# Mutating a minibinder against NinB

The binder covers a patch of the NinB protein from Rhodobacterales made of exposed β-strands and a neighboring helix, with hydrophobic side chains lying among charged ones. It is an 82-residue minibinder that lays a strand along the target's sheet, with a helix and loops on either side. All structures and outcomes here are computed predictions, untested by experiment.

Target sequence: MGSPFFIRRDGNVLVPTSKAGQLAIEKLKFGKLYKIDPKQPRNIDQNRMFWAFMTYVAEALNDGPASVEWTADNIKEDLLVATGRARIRSMTRTERLRHDVPEDAIAIIARPVSISFASMSGDEFSAFIDDAMAYVRDHLVPWIEGSDHWPEIEKILVASFMLKGDQNGSAQ

Starting binder: MKKEEEKEILDLFEEIYAISYAELQKEVEKKLKKYKDKGVIFKNGPYGGPFTRLAIIRDGPKEVIEILKEVLKEYEEKKKKR

Predicted starting complex, target first:
């Protein structure tokens, strides 16, 4: 059987979602019965792909004209805010002191939500990944397809789209 | 008094955020550009990033309220014309 590969339900048929999956099916003997036990991908693999994507986006931004040093963490926070996944509230006293906010000023902050497994469901995280990837492509790094990082970014985008079907088709 | 204006500003930002933060926030920053001398400061997050995470309003909270309302009104008018 070899390495695991991903399949997708297409009507009454399970189809491979990658060239590796196609080759794995071709290695099976024609006409022989096989028992399968399909499992939905775990969020751990999706989470690893997301952080690899954040790392590549940060590197692409740092290769360009950048006013700050980008990290995967600060890109993740900005994308949460940009895609509507933040709470808007008044600054606390500690935050006002940290930012040198005058005592008489009105001060508000958008605090990004947590993406931890305890705080965000698999469906919510998948939706965030889709929105983040679209935002990066359309608004943040429009030159990303021409960057040295694009081949790895494209692999991440394809893998994310293939995992999306399992989450969106579920009755929750 | 300051609490009343702060609450109204929070409510308006929450409404804008619920619709489309990236698009409507860009319009908010564009319209407030001329008020920079009134002590309205939009900052990226605590340590950077291209997106506004902080709004500090030292002077002109009524002007901020009117701009936020204008952005919402323009969005509703565009929605009706689709």
């Amino acid at each position: 059987m070899g390495s695991p590969f991903f399949i997708r339900r297409d009507g009454n048929v399970l189809v491979p979602t990658s060239k590796a999956g196609q080759l794995a099916i071709e290695k099976l003997k024609f006409g022989k019965l096989y028992k399968i036990d399909p499992k939905q991908p775990r969020n751990i693999d999706q989470n690893r792909m997301f952080w690899a994507f954040m790392t590549y986006v940060a590197e692409a931004l740092n290769d360009g004209p950048a006013s700050v040093e980008w990290t995967a963490d600060n890109i993740k926070e900005d994308l949460l805010v940009a895609t509507g996944r933040a709470r808007i509230r008044s600054m606390t006293r500690t935050e006002r002191l940290r930012h040198d906010v005058p005592e008489d000023a009105i001060a508000i902050i958008a605090r990004p939500v947590s993406i931890s497994f305890a705080s965000m469901s698999g469906d919510e995280f998948s939706a965030f990944i889709d929105d983040a990837m679209a935002y990066v492509r359309d608004h943040l790094v429009p030159w990303i397809e021409g960057s040295d990082h694009w081949p790895e970014i494209e692999k991440i985008l394809v893998a994310s789209f293939m995992l999306k079907g399992d989450q969106n088709g579920s009755a929750q | 008094m300051k609490k009343e204006e702060e609450k109204e500003i929070l409510d308006l930002f929450e409404e804008i955020y619920a619709i489309s933060y990236a698009e409507l926030q860009k319009e908010v920053e564009k319209k407030l550009k001329k008020y920079k001398d009134k002590g309205v400061i939009f900052k990226n997050g605590p340590y950077g990033g291209p997106f506004t995470r902080l709004a500090i309003i030292r002077d002109g909270p009524k002007e901020v309220i009117e701009i936020l309302k204008e952005v919402l009104k323009e969005y509703e008018e565009k929605k009706k014309k689709r």

Each trial mutates the reference, meaning the best binder so far.

## Trial 1: L10Y and F51W

Binder L10, in the first helix, touches target I88, R89 and I108, while loop residue F51 rests against target D78, A82, Y135 and L140. Scored against the target, the variant shows a predicted loss in affinity. It cannot be placed reliably. Both replacements are bulkier, so either might crowd the interface.

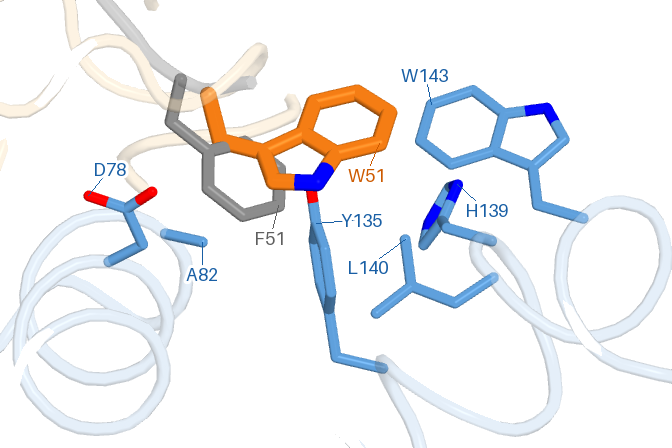
F51W near target D78, A82, Y135 and L140, with the old side chain gray, the new one orange and target residues blue. Only one of the repeated predictions is pictured each time, with dashes for its possible hydrogen bonds; only those that persist from model to model count as bonds in the text.

## Trial 2: K2V and L10Y

Binder K2 touches target I106, and L10 lies against the target's strands as before. The model suggests that this pair hinders recognition, and again no dependable pose emerges. Suspicion falls on the shared L10Y, though it is never tested alone.

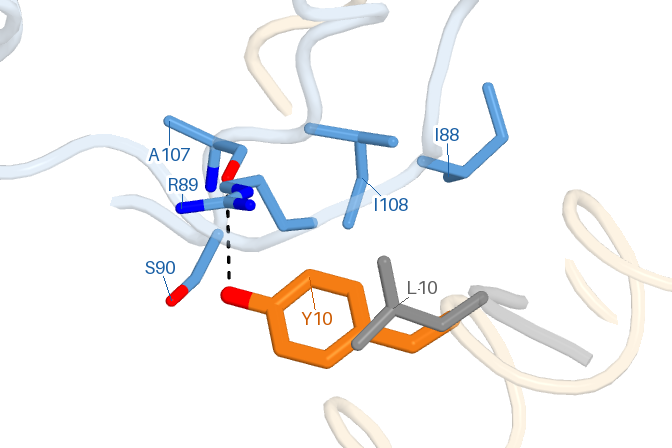
L10Y beside target I88, R89, S90 and I108.

## Trial 3: G48K, R53Y and R58V

Binder G48 grazes target V68 and D78, R53 brushes target I108, I109 and A110, and R58 touches target P102. Compared with the reference, the variant is predicted to lose affinity. Its placement is uncertain, so contacts cannot say whether losing the flexible glycine or either arginine matters.

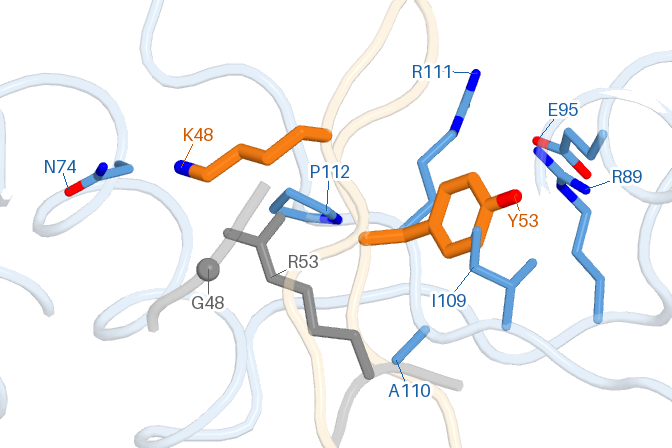
R53Y and G48K, laid onto the earlier design's pose, near target N74, I109, A110 and R111.

## Trial 4: L54H and I57W

Both sit in the binder's pairing strand. L54 meets target M91 and I109, while I57 touches target I106 and shares a backbone hydrogen bond with it. Predicted binding is impaired, with no trustworthy pose. A polar histidine or a large tryptophan may fit these aliphatic neighbors poorly.

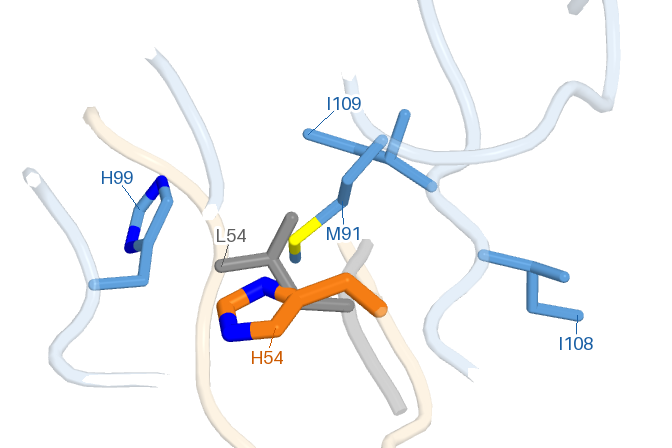
L54H near target M91, H99 and I109.

## Trial 5: K2F, E6M and I9V

Binder K2 and E6 touch target I106, E6 hydrogen-bonds to target S90, and I9 grazes target I106 and I108. My expectation from the modelling is that these mutations weaken binding. The pose is unreliable. Methionine cannot replace glutamate's hydrogen bond, which is one possible cause.

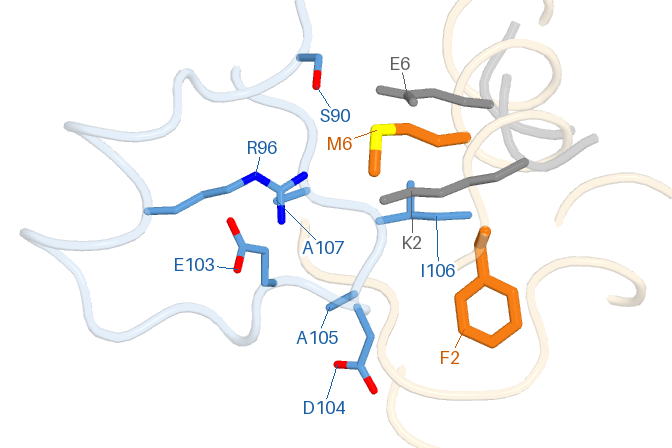
E6M and K2F near target S90, R96, D104 and I106.

## Trial 6: Y47H and A55V

Binder Y47, in a loop, makes no lasting target contact, and A55 pairs through its backbone with target I108. Against the target, this variant shows a computed gain in affinity and becomes the reference.

H47 touches target N74 and hydrogen-bonds to D78. V55 keeps the backbone pairing and adds side-chain contact with I108, as suits a hydrophobic, strand-favoring residue. Either could explain the gain, which comes despite binder Y21 leaving target V81 and binder A22 leaving target Y135.

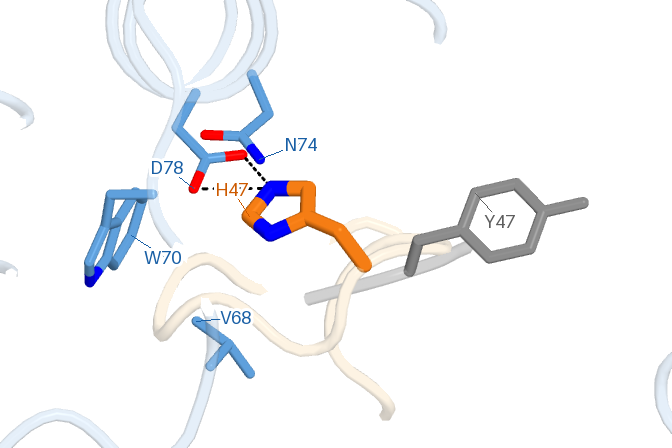
Y47H with target V68, W70, N74 and D78.

## Trial 7: I57L

Binder I57 meets target I106 through both backbone and side chain. The model suggests that leucine hinders recognition. L57 keeps both contacts, but binder K2 and H47 lose hydrogen bonds to target D104 and D78, and binder R53 loses a salt bridge to target E77. Local contacts do not explain this; perhaps β-branched isoleucine holds the strand in shape better.

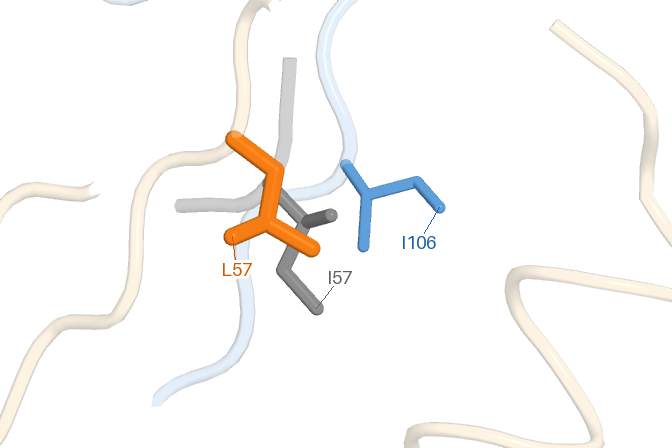
I57L against target I106.

## Trial 8: K43L, L54E and V55L

Binder K43 skims target H99, L54 touches target M91, H99 and I109, and V55 pairs with target I108. Relative to the reference, predicted affinity falls.

L43 gains contact with H99 while E54 loses it, and L55 keeps its pairing. Binder H47 also loses its bond to target D78. Placing a charge against hydrophobic M91 and I109 is a plausible cost, though it is not isolated.

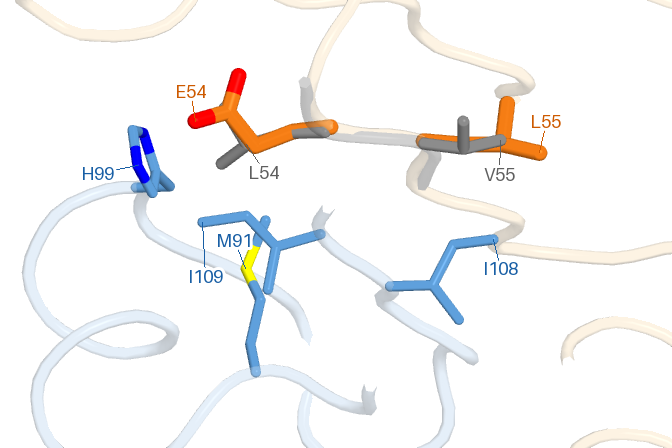
L54E and V55L with target M91, H99, I108 and I109.

## Trial 9: F51P

Binder F51 spans target D78, A82, Y135 and L140. With proline here, predicted binding improves, and this becomes the reference.

P51 sits on the target helix at D78, V81 and A82, giving up Y135 and L140, and binder P50 leaves target W70. Elsewhere, binder F13 gains contact with target I88, and binder E14 forms a salt bridge with target R87. A compact, rigid residue may let the whole binder seat better.

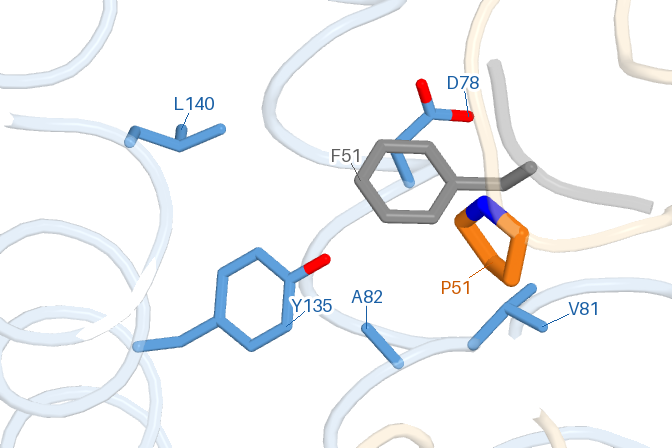
F51P near target D78, V81, A82 and Y135.

## Trial 10: E14D and S20N

Binder E14 touches target I88, hydrogen-bonds to its backbone and forms the R87 salt bridge. Loop residue S20 touches target T83. From the modelling, I expect much weaker binding.

D14 keeps only the I88 contact, probably because aspartate is too short for the polar bonds. N20 has no lasting contact, and binder Y21 and Q25 lose hydrogen bonds to the target backbone. Either mutation could contribute.

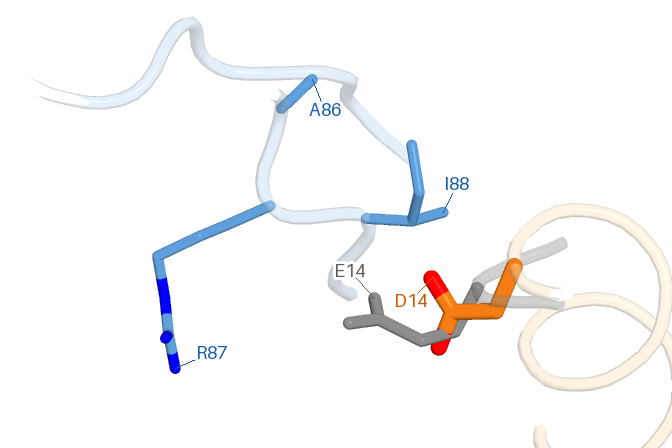
E14D beside target A86, R87 and I88.

## Trial 11: A18P and P51Y

Binder A18, in the first helix, grazes target G84, and P51 lies on target D78, V81 and A82. The variant shows a large predicted loss in affinity.

P18 still skims G84, Y51 loses A82, and binder E14 loses its hydrogen bond to target I88. Proline may distort the helix, and tyrosine may undo the close seating of the loop.

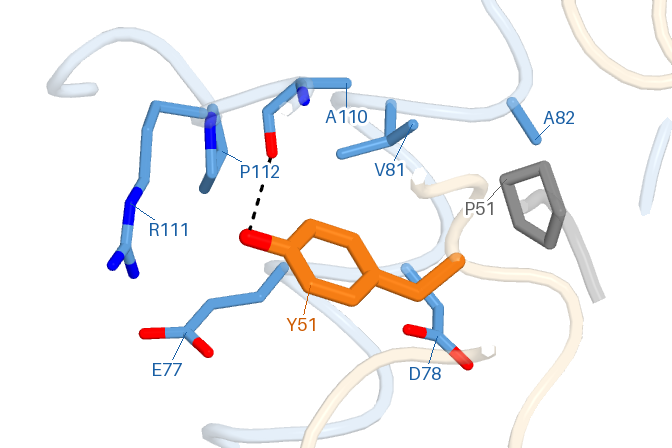
P51Y near target E77, D78, V81 and A82.

## Trial 12: K2N, P51Y and L54V

Binder K2 hydrogen-bonds to the backbone of target D104, P51 sits on the target helix, and L54 touches target M91, H99 and I109. The model suggests that this set hinders recognition.

N2 loses steady contact and V54 no longer reaches H99. Y51 trades target V81 for a hydrogen bond to Y135, but binder F13 loses target I88 and E14 loses its polar bonds. This partly reverses the changes seen with F51P, hinting that an aromatic here shifts the binder unfavorably.

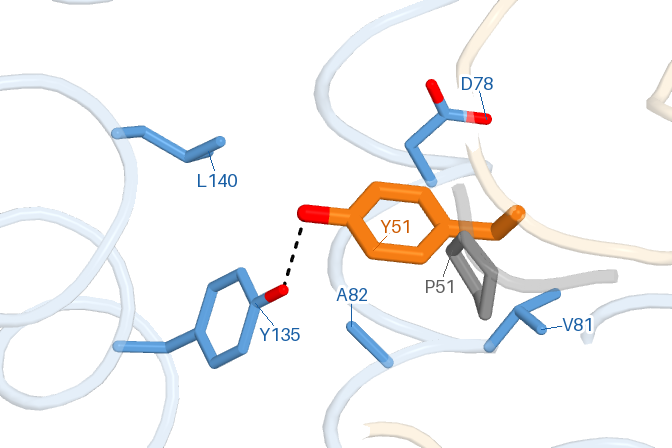
P51Y with target D78, A82, Y135 and L140.

## Trial 13: S20D and P61L

Binder S20 touches target T83, and P61, in the third helix, brushes target I106. The variant has lower predicted affinity than the reference.

L61 makes fuller contact with I106, but D20 lets go of T83, and the binder's F13 contact with target I88 and E14 salt bridge disappear. Since asparagine also loses T83, this spot may suit the smaller serine.

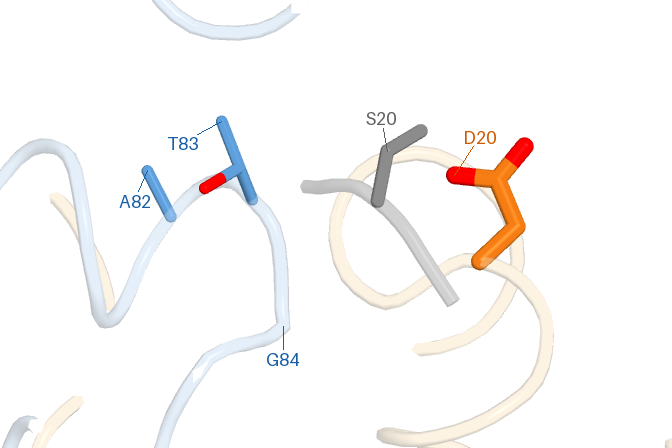
S20D near target A82, T83 and G84.

## Trial 14: I9V and F13K

In the binder's first helix, I9 grazes target I106 and F13 covers target I88 and I108. Predicted binding is severely impaired, and no reliable pose is found. Replacing an aromatic ring with a charge against these isoleucines seems the likelier cause, although I9V also appeared in the unfavorable trial 5.

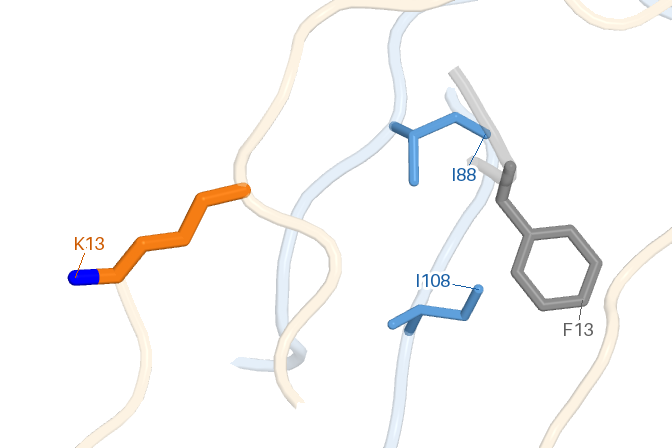
F13K, laid onto the earlier design's pose, with target I88 and I108.

## Trial 15: L10M, K26E and T52P

Binder L10 now touches target R89 and I108, K26 has no lasting target contact, and T52 skims target V81 and A110. I expect from the model that these mutations strengthen binding, and all are carried forward.

M10 adds target I88 and S90, suggesting that a flexible hydrophobic chain follows this surface well. E26 stays clear of the target and P52 still only skims it, though proline might stiffen the loop. Binder Y21 leaves target Y135, and R58 leaves target P102. No mutation can take sole credit.

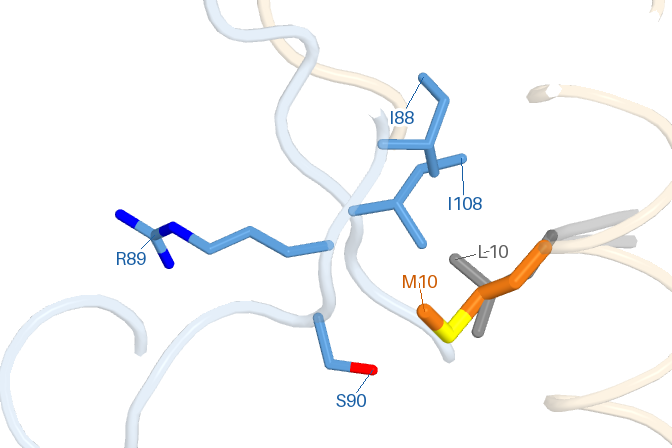
L10M against target I88, R89, S90 and I108.

## Trial 16: E14K and G49E

Binder E14 bonds to target R87 and the I88 backbone, while G49 grazes target D78. The variant shows a computed loss in affinity.

K14 retains only the I88 contact and brings a positive charge near R87, probably an unfavorable pairing. E49 reaches target W70, but binder F13 and S20 lose target I88 and T83.

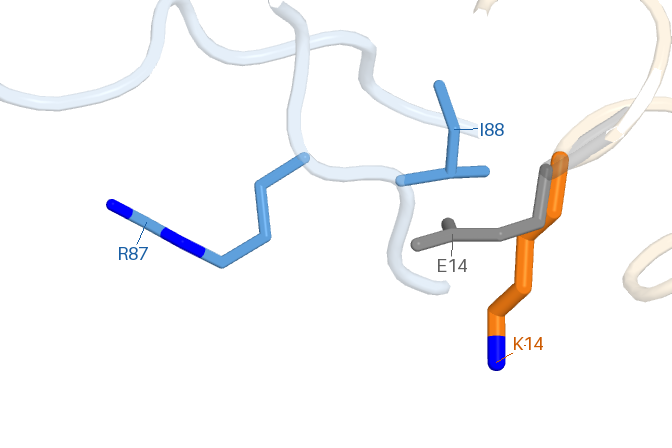
E14K beside target R87 and I88.

## What this target wants from a binder

The best design comes from trial 15 and carries L10M, K26E, Y47H, F51P, T52P and A55V. It is predicted to bind far better than the start, with a confidently modelled interface.

Final binder: MKKEEEKEIMDLFEEIYAISYAELQEEVEKKLKKYKDKGVIFKNGPHGGPPPRLVIIRDGPKEVIEILKEVLKEYEEKKKKR

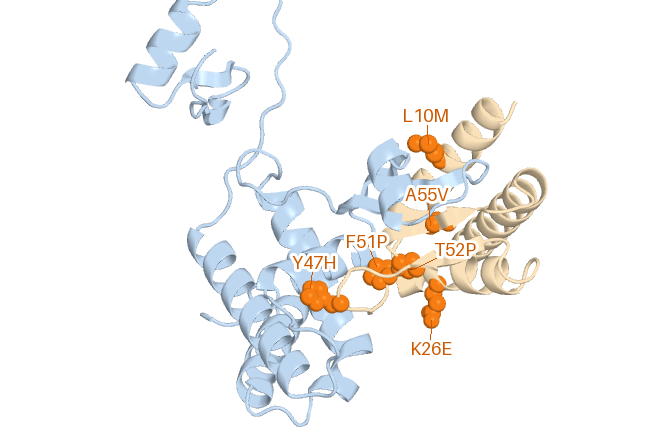
The final complex, with the target pale blue, the binder pale orange and side chains that differ from the start as orange spheres.

The predictions favor a binder strand whose R53, V55 and I57 pair with the backbone of target A110, I108 and I106. Its side chains are best kept aliphatic at 54 to 57, with β-branching at 55 and 57. On the binder's first helix, flexible M10 and aromatic F13 cover target I88 and I108, with Y17 alongside.

Polar residues need the right charge and reach: binder E14 for target R87, E6 for target S90, and R53 for target E77 and D78. Along the target helix, the predictions favor a small serine at binder 20, histidine at 47 and compact proline at 51.

They argue against aromatics at binder 10 and 51, charges at 13 and 54, a shorter or positive residue at 14, and proline at 18. Most of these preferences are inferred from combined mutations; only F51P and I57L are tested alone.